Interviewer: The target is DNA protection during starvation protein 1: MAKAPKKSSPASSAGKVPKKGGAVVAQESGSRNAPIINIGIERQDRAAIAEGLSRVLADTYTLYLTTHNFHWNVTGPHFNSLHAMFMGQYTELWGATDVLAERIRALGHYAPGSYAEFSKIATVPDVPQNPPKAMEMVRILVKGHETVSRIAREFIPVAEEAGDDPTADMLTARCTVHDQTAWMLRSLLED

The starting antibody Fv, numbered sequentially along each chain (H: heavy, L: light, target residues unprefixed), is: VH: QVQLVQSEAEVKKPGSSVKVSCKASGGKKSSRYISWVRQAPGQGLEWMGGIYLKYGSANYAQKFQGRVTITADKSTSTAYMELSSLRSEDTAVYYCARISFVRSGKVYFFLDYWGQGTLVTVSS VL: DIQMTQSPSSLSASVGDRVTITCRASQSVLSYLNWYQQKPGKAPKLLIYAASILQSGVPSRFSGSGSGTDFTLTISSLQPEDFATYYCQQFFHPPRTFGQGTKVEIK

Predicted complex (target, then binder):
């Protein structure tokens, strides 16, 4: 258990807030007695990466719910094929949420895991109140996958500059899946 | 220390294409994420898209999807923006700007370094 | 797309005045909001990022505040070099949209 070299008398708060020892912990996970994370990524960098991953997670969960909703509610002449395709897609998205959330945990932060938390940070829009027609469902999903790919891509250099190549690889893999899925969905819109 | 130097002003005919270059120097190569912003005379700023030089992957604002192509040459640290099927309303100053970020518990992105701008005039 | 609306579109002020410019987002951008200054014939210059953090070299008379959808840029005591057009920009959700600008003029 490493001891943080705390010194800093907070020059502005002489005699103000007592320190109980140990590392300064704000929005990290773990108890006061938890071992210090020593994986070669600085504490403030782990916090920044965890925030970026949390945004990707929120978008992935939102897209998962939308795709699952469309699986339930699709109608029309393409029902059988879309019903099956959407199931495959939401199943993949559901699995991806676990991968993203557990990386956040490994970096020493709690993963967001509620609709309220997701709605605050997601960039993928919520599904319309009424189910759209089948081809509009496809258009919405194309945009959703493209959005998650763009957001994930933006955090790759953040992870790389912090020496977090595992996170950069994970985000790159997500981009690959989203780009491929968007292509498949987009192909349905060409007639 | 970071500098973005753009190609010179151009006059183009409607229906043609223009390719504006942006050469980056200084700073870390892994942090060279270049965006393109245009400004029509007397108008505000309009974000067009961007590219991460390391991987050459680009993204585009929906308004420009299909007409703009953003590319990079990693060996020269140069980004390019090509706009096709030019119309008179495409007359503008085209800026490149570096997307930078800080990691201070959160990630904050911003455009801290800008090229000098390239005037593209589209006239018959 | 997230629409950014600035108010006012232009204003006239004297040296020494306190100037306030507002920016409203059509949906929450949390604190991912930047402010830029642009003088005629020049590229924009970053003033503030993360809603309230001053870029290096920016005078302390500039300040930013707000979160969510409503943001404010304040110049506490306007100087002759501050007559320019000011833009907000959200950096939360692509595309990275700008406000339409606020022109600050003398008198």
């Amino acid at each position: 258990m490493a001891k943080a070299p705390k010194k800093s008398s907070p020059a502005s708060s002489a005699g103000k807030v007592p320190k109980k020892g140990g590392a300064v912990v704000a929005q990290e996970s773990g108890s006061r007695n938890a071992p210090i994370i020593n994986i070669g990524i600085e504490r403030q960098d782990r916090a920044a990466i965890a925030e970026g991953l949390s945004r990707v997670l929120a978008d992935t969960y939102t897209l998962y719910l939308t795709t699952h909703n469309f699986h339930w509610n699709v109608t029309g002449p393409h029902f059988n094929s879309l019903h099956a395709m959407f199931m495959g897609q939401y199943t993949e998205l559901w699995g991806a949420t676990d991968v993203l959330a557990e990386r956040i945990r490994a970096l020493g932060h709690y993963a967001p895991g509620s609709y309220a938390e997701f709605s605050k940070i997601a960039t993928v829009p919520d599904v319309p109140q009424n189910p759209p027609k089948a081809m509009e469902m496809v258009r919405i999903l194309v945009k959703g996958h493209e959005t998650v790919s763009r957001i994930a891509r933006e955090f790759i250099p953040v992870a790389e500059e912090a020496g977090d190549d595992p996170t950069a690889d994970m985000l790159t893999a997500r981009c690959t899946v989203h780009d491929q899925t968007a292509w498949m969905l987009r192909s349905l819109l060409e007639d | 220390q970071v500098q973005l130097v753009q190609s010179e002003a151009e006059v183009k005919k409607p229906g043609s294409s223009v390719k504006v270059s942006c050469k980056a120097s200084g700073g870390k190569k892994s942090s060279r994420y270049i965006s393109w912003v245009r400004q029509a005379p007397g108008q505000g700023l309009e974000w067009m898209g961007g590219i991460y030089l390391k991987y050459g992957s680009a993204n585009y604002a929906q308004k420009f999807q299909g007409r703009v192509t953003i590319t990079a040459d990693k060996s020269t640290s140069t980004a390019y923006m090509e706009l096709s099927s030019l119309r008179s309303e495409d007359t503008a100053v085209y800026y490149c700007a570096r997307i930078s970020f800080v990691r201070s518990g959160k990630v904050y992105f911003f455009l801290d370094y800008w090229g000098q701008g390239t005037l593209v005039t589209v006239s018959s | 797309d997230i629409q950014m609306t600035q108010s006012p579109s232009s204003l006239s002020a004297s040296v020494g005045d306190r100037v306030t410019i507002t920016c409203r987002a059509s949906q929450s951008v949390l604190s991912y909001l930047n402010w830029y200054q642009q003088k005629p014939g020049k590229a924009p210059k970053l003033l503030i990022y993360a809603a309230s953090i001053l870029q290096s070299g920016v005078p302390s008379r500039f300040s930013g505040s707000g979160s969510g959808t409503d943001f404010t840029l304040t110049i506490s005591s306007l100087q002759p070099e501050d007559f320019a057009t000011y833009y907000c920009q959200q950096f939360f959700h692509p595309p990275r949209t700008f406000g339409q600008g606020t022109k600050v003029e003398i008198k």

Designer: All the structures and binding changes here are computed predictions, not measurements.

Interviewer: The first variant combines H:R103K, L:F92L, L:H93Y and L:P94Y. H:Arg103 forms salt bridges with Asp45 and Glu161, L:Phe92 touches Arg55, Ile121 and Thr123, L:His93 meets Thr123, and L:Pro94 rests on Arg150 and Ile151. Your verdict?

Designer: Neutral, by prediction, so the baseline stays. The lysine keeps Asp45 but loses Glu161, and the light-chain replacements touch only Thr123 and Arg150. The contacts don't explain why those losses cost so little.

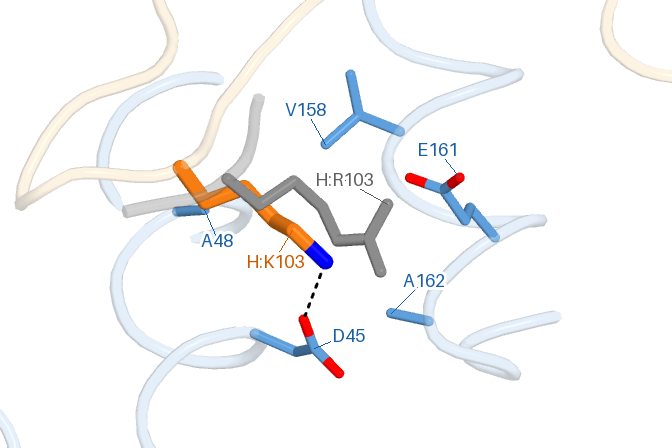
H:R103K near Asp45 and Glu161, with the old side chain gray, the new one orange and target residues blue. Dashes in these pictures mark polar contacts in a single prediction; a bond that most other predictions lack is treated as absent in the text.

Interviewer: H:Phe109, in CDR-H3, lies against Glu154, Phe155 and Val158. Will H:F109I let the binder engage the target more strongly?

Designer: No, far less strongly, the model predicts, and no reliable pose emerges. Isoleucine is also hydrophobic, so this helix surface probably needs the size and flat shape of the phenyl ring.

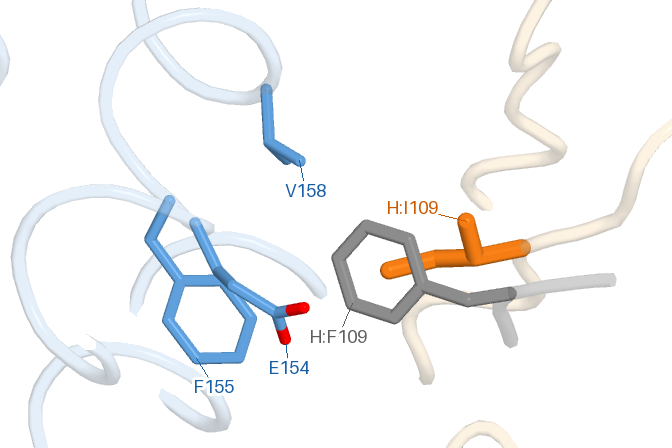
H:F109I with Glu154, Phe155 and Val158.

Interviewer: L:Pro94, in CDR-L3, contacts Arg150 and Ile151. Is the L:P94I variant predicted to bind more strongly?

Designer: Yes, it appears to, and it becomes the baseline. Isoleucine meets the same residues, but its branched chain may fit better against Ile151 and the nonpolar stem of Arg150.

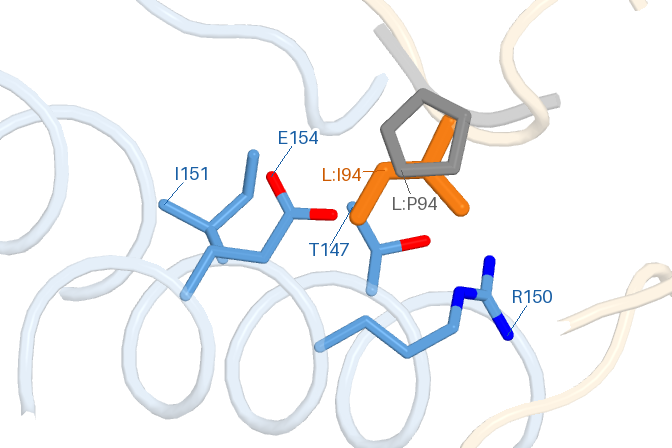
L:P94I with Thr147, Arg150, Ile151 and Glu154.

Interviewer: Consider H:F101I, L:F92L, L:I94Q and L:R96D. H:Phe101 covers Pro157, Val158 and Glu161, L:Phe92 and L:Ile94 sit as before, and L:Arg96 pairs with Glu154 near the like-charged Arg55. Do they push affinity up or down?

Designer: Sharply down, in the prediction, with no dependable pose. Aspartate could repel Glu154, and the other changes reduce nonpolar surface, but I can't separate their effects.

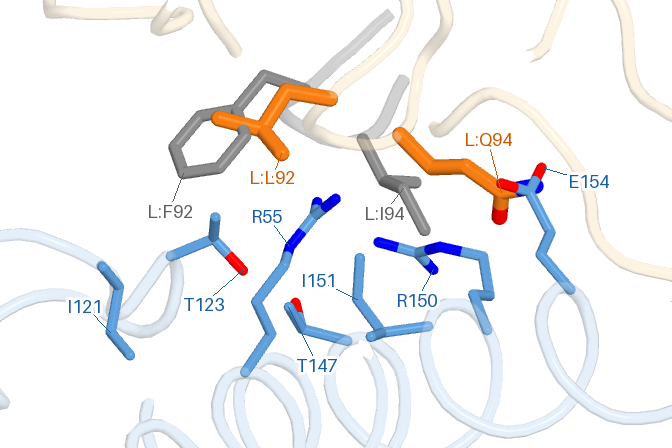
L:F92L and L:I94Q laid onto the earlier pose, near Arg55, Ile121, Arg150 and Ile151.

Interviewer: Take H:Y55M, H:R103S, H:F109P and L:R96S. H:Tyr55 hydrogen-bonds to Glu160, H:Phe109 sits by Phe155, and the arginines pair with Asp45, Glu161 and Glu154. If built, would this beat the baseline?

Designer: Probably not; it is predicted to fall far short and can't be placed with confidence. Giving up the ring, the hydroxyl and both charges plausibly leaves too little to hold this acidic surface.

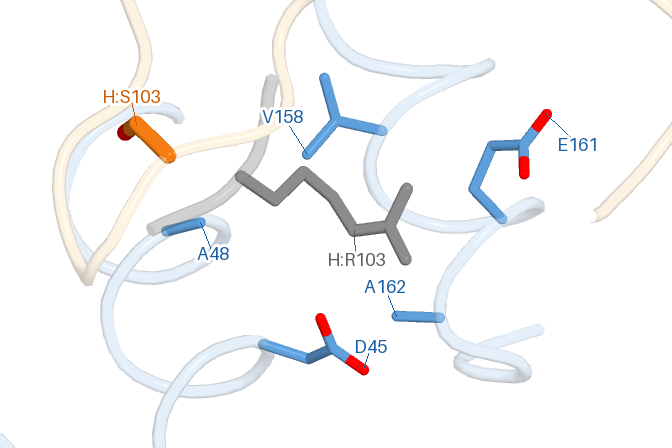
H:R103S with Asp45, Ala48, Val158, Glu161 and Ala162.

Interviewer: H:Val107 nestles against Ala48, Phe155 and Val158, its backbone hydrogen-bonded to Glu51. What's the verdict on H:V107T?

Designer: Beneficial, as modelled, and we carry it forward. Threonine retains the Phe155, Val158 and Glu51 contacts and adds a hydrogen bond to the Ala48 backbone. Offering a hydroxyl in valine's shape likely explains the gain, even though H:Arg103 loses its Glu161 salt bridge in this model.

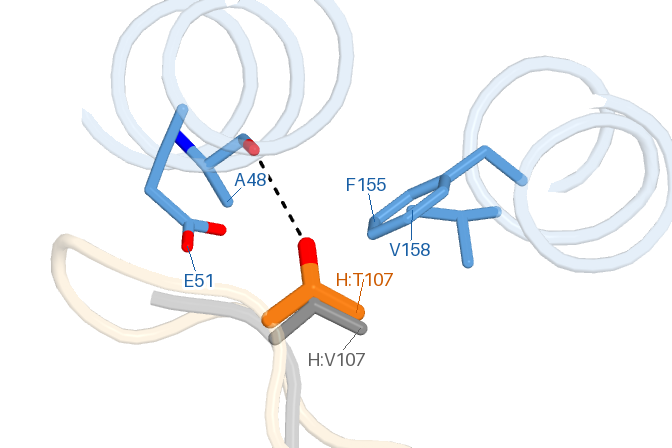
H:V107T with Ala48, Glu51, Phe155 and Val158.

Interviewer: H:Ser104 only grazes Ala23 and Ala48, and L:Phe91 just brushes Glu154. Will H:S104I with L:F91A strengthen engagement?

Designer: Yes, stronger binding is predicted, making this the baseline. The isoleucine rests on Ala23, in a target loop, while the alanine has no lasting contact. Extra nonpolar contact may help, but neither change appears alone to settle the credit.

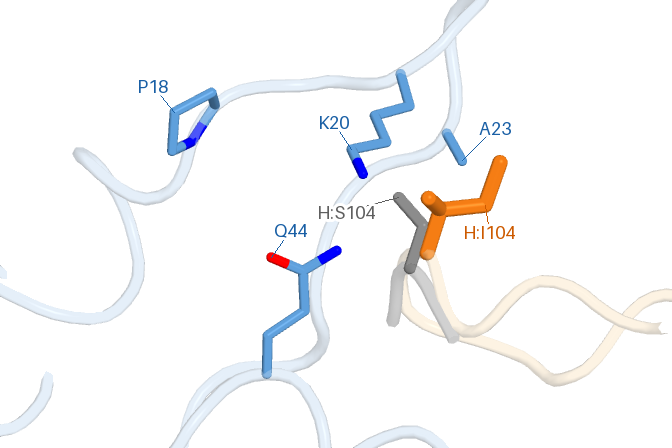
H:S104I with Pro18, Lys20, Ala23 and Gln44.

Interviewer: H:Lys54, in CDR-H2, forms a salt bridge with Glu160. Is the H:K54R variant predicted to bind more strongly?

Designer: No, it appears comparable, so lysine stays. Arginine makes the same bridge, suggesting that either positive side chain serves here.

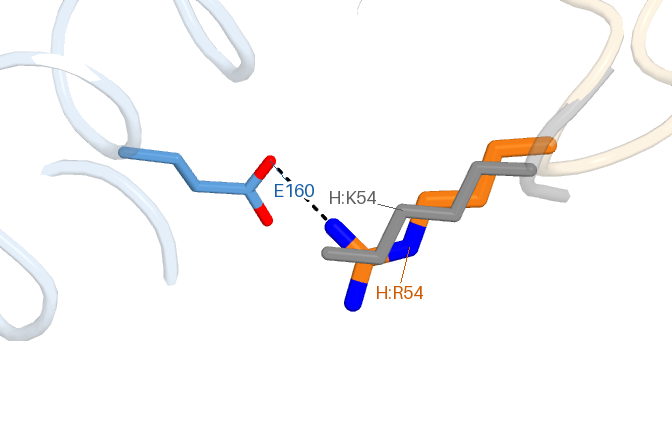
H:K54R with Glu160.

Interviewer: Now H:S31K, H:R32M, H:Y33M and L:H93Y. In the baseline, those CDR-H1 residues have no consistent target contact, and L:His93 leans on Thr123. Would you expect affinity to go up or down?

Designer: Up, computationally, and all four join the baseline. H:Met33 reaches Pro157, L:Tyr93 keeps Thr123, and H:Lys31 and H:Met32 make no stable contact. Nearby, H:Tyr52 gains a hydrogen bond to Glu160 but leaves Arg153. Flexible methionine may suit the proline's nonpolar ring, though its contribution isn't isolated.

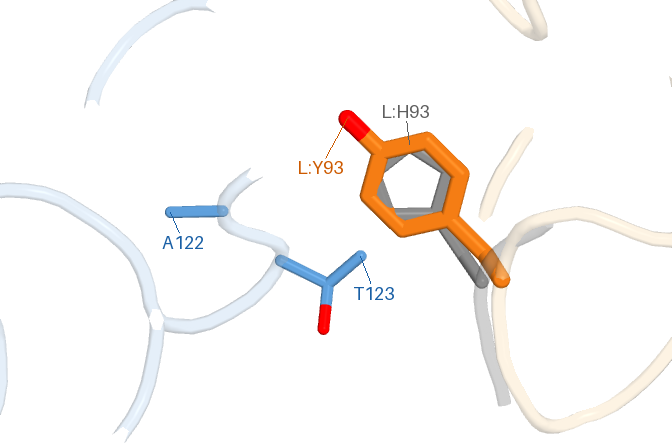
L:H93Y with Ala122 and Thr123.

Interviewer: L:Ile94 now touches Arg150, Ile151 and Glu154. Assuming L:I94K were built, would it outdo the baseline?

Designer: Probably not; predicted binding is far weaker, with no trustworthy pose. Although Glu154 is close, lysine would bring a positive charge beside Arg150 and Ile151, a spot that seems to prefer nonpolar contact.

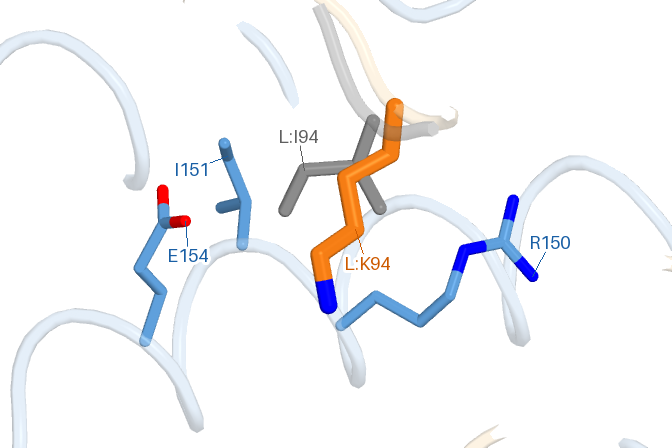
L:I94K laid onto the earlier pose, with Arg150, Ile151 and Glu154.

Interviewer: H:Tyr55 hydrogen-bonds to Glu160. Your verdict on H:Y55R?

Designer: Predicted to be neutral, so tyrosine remains. Arginine forms a salt bridge with Glu160 and a hydrogen bond to Thr172, while H:Arg103 loses a hydrogen bond to the Val158 backbone. The gains and the loss may cancel.

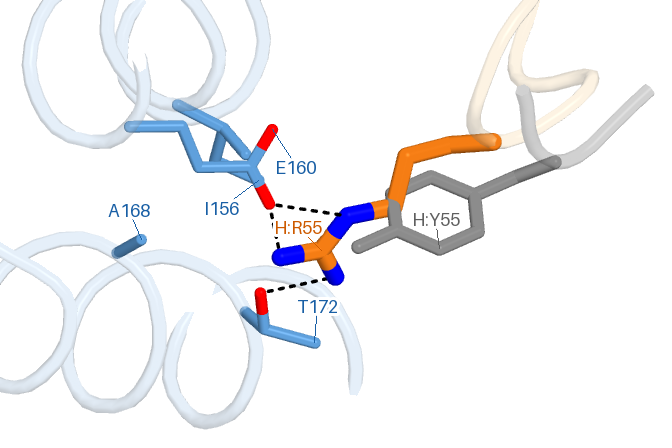
H:Y55R with Ile156, Glu160, Ala168 and Thr172.

Interviewer: Next come H:F101Q, H:R103K, H:G105K and L:R96N. H:Phe101 covers Pro157 and Val158, H:Arg103 again bridges Asp45 and Glu161, H:Gly105 skims Val24, Ala47 and their neighbors, and L:Arg96 pairs with Glu154. Will the binder engage more strongly?

Designer: No, much less strongly by prediction, and the pose is uncertain. H:R103K was tolerated in the first combination, so I suspect the lost ring, the lost Glu154 pairing or crowding where the glycine sat.

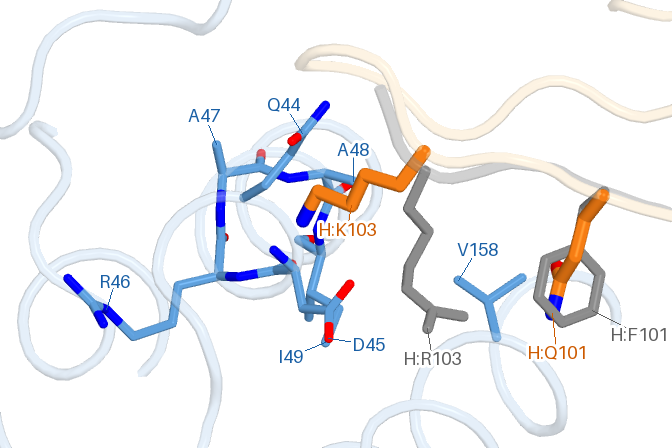
H:R103K and H:F101Q laid onto the earlier pose, near Asp45, Ala48 and Val158.

Interviewer: What about H:M33L, H:I104H, H:G105V and H:F109W? H:Met33 touches Pro157, H:Ile104 and H:Gly105 now lie lightly near Val24 and Gln44, and H:Phe109 spans Glu154, Phe155 and Val158. Is this variant predicted to bind more strongly?

Designer: No, it appears to bind far more weakly. The binder shifts: leucine keeps Pro157, histidine and valine make only glancing contact, tryptophan misses Val158, and H:Thr107 loses its bond to Ala48. Added bulk at H:105 or H:109 may displace the loop.

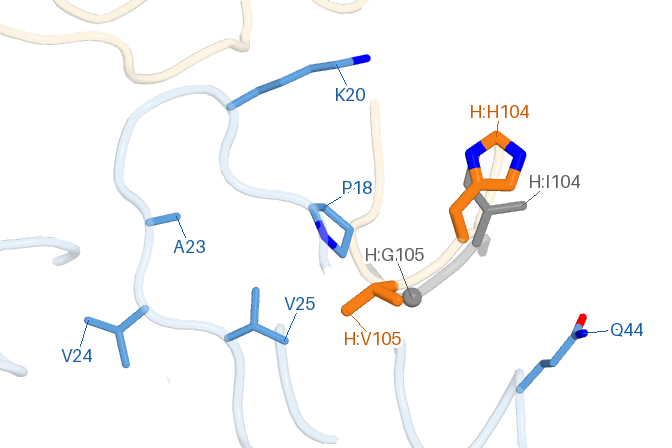
H:G105V and H:I104H near Ala23, Val24, Val25 and Gln44.

Interviewer: H:Phe109 sits on that same patch, and L:Ile94 on Arg150, Ile151 and Glu154. In your opinion, do H:F109H and L:I94V raise or lower affinity?

Designer: They lower it greatly, according to the model. The pose moves, neither new residue holds a contact, H:Arg103 loses Glu161, and L:Phe92 leaves Ile121 and Thr123. Both replacements are smaller, and histidine is more polar, so they may underfill their sites.

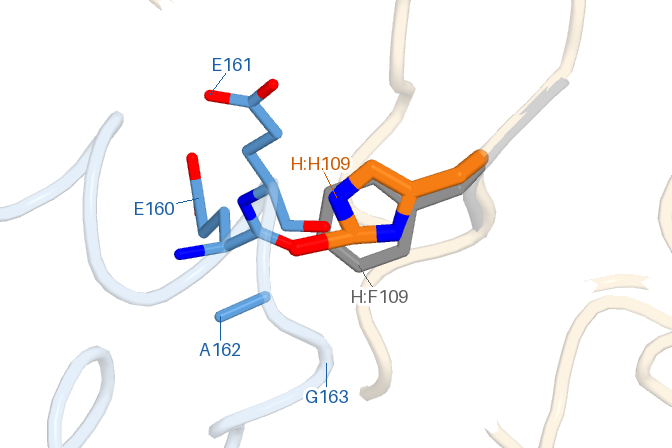
H:F109H with the old binder laid onto the new pose, near Glu160, Glu161, Ala162 and Gly163.

Interviewer: H:K54R and H:F109K replace the lysine paired with Glu160 and the ring against Glu154, Phe155 and Val158. If made, would that beat the baseline?

Designer: Probably not; the prediction is far worse and offers no convincing pose. Since H:K54R alone is neutral, H:F109K is the likely cause. A possible pairing with Glu154 apparently can't replace the ring's nonpolar contact.

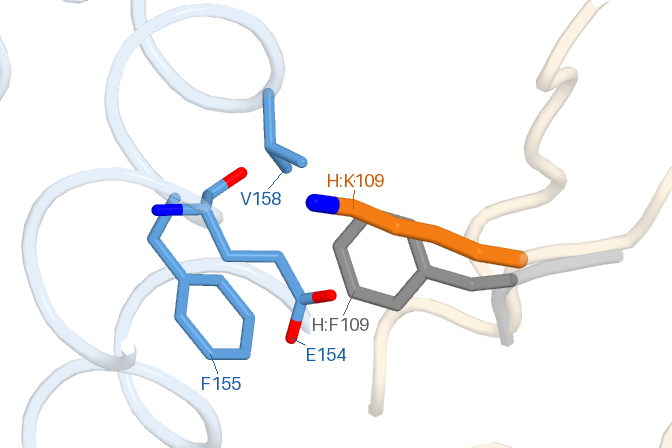
H:F109K laid onto the earlier pose, with Glu154, Phe155 and Val158.

Interviewer: H:Gly105 passes close to Val24, Val25, Ala47 and Ala48, and H:Phe109 lies against Glu154, Phe155 and Val158. Verdict on H:G105V with H:F109E?

Designer: Strongly detrimental, as predicted, with no settled pose. Glutamate would put a negative charge beside Glu154 on an otherwise nonpolar patch, and valine may crowd the loop. Either could be responsible.

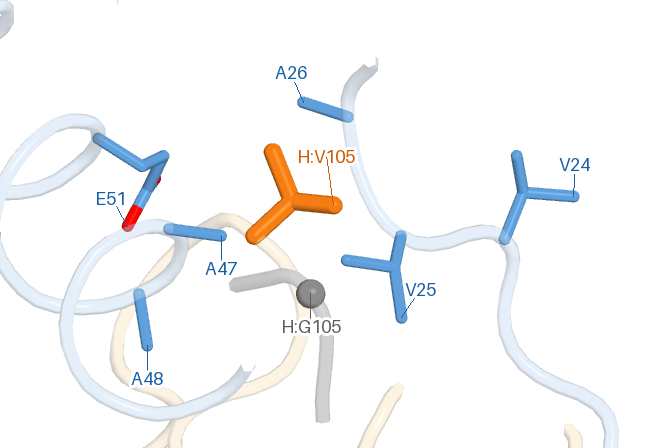
H:G105V laid onto the earlier pose, near Val24, Val25, Ala47 and Ala48.

Interviewer: Which design comes out best overall?

Designer: The baseline carrying H:S31K, H:R32M, H:Y33M, H:S104I, H:V107T, L:F91A, L:H93Y and L:P94I. It is predicted to bind far better than the start, with a confidently modelled interface: VH: QVQLVQSEAEVKKPGSSVKVSCKASGGKKSKMMISWVRQAPGQGLEWMGGIYLKYGSANYAQKFQGRVTITADKSTSTAYMELSSLRSEDTAVYYCARISFVRIGKTYFFLDYWGQGTLVTVSS VL: DIQMTQSPSSLSASVGDRVTITCRASQSVLSYLNWYQQKPGKAPKLLIYAASILQSGVPSRFSGSGSGTDFTLTISSLQPEDFATYYCQQAFYIPRTFGQGTKVEIK

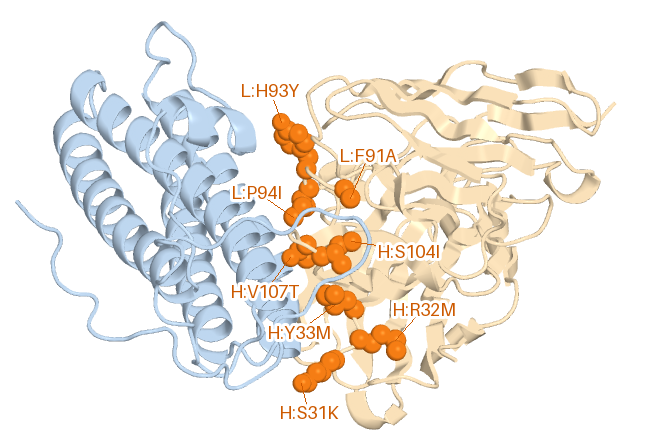
The final complex, with the target pale blue, the binder pale orange and side chains that differ from the start as orange spheres.

Interviewer: What does this target want from a binder?

Designer: The predictions favor well-fitted nonpolar side chains along the helix from Arg150 to Ala162: phenylalanine at H:109 against Phe155 and Val158, and isoleucine at L:94 against Ile151. Threonine at H:107 adds a hydrogen bond to the Ala48 backbone. The best design also has H:Phe101 and H:Met33 on Pro157 and L:Phe92 on Ile121, though none is changed alone.

Around that core, the predictions favor positive charges and hydrogen-bond donors facing the target's acids: H:Arg103 for Asp45 and Glu161, L:Arg96 for Glu154, and H:Tyr52, H:Lys54 and H:Tyr55 for Glu160. Arginine at H:54 or H:55 brings no further predicted gain.

Avoid replacing H:Phe109, since every variant that does so fares far worse, and avoid lysine at L:94. Replacing H:Phe101, H:Gly105 or L:Arg96 also looks risky, although that evidence comes only from combined changes.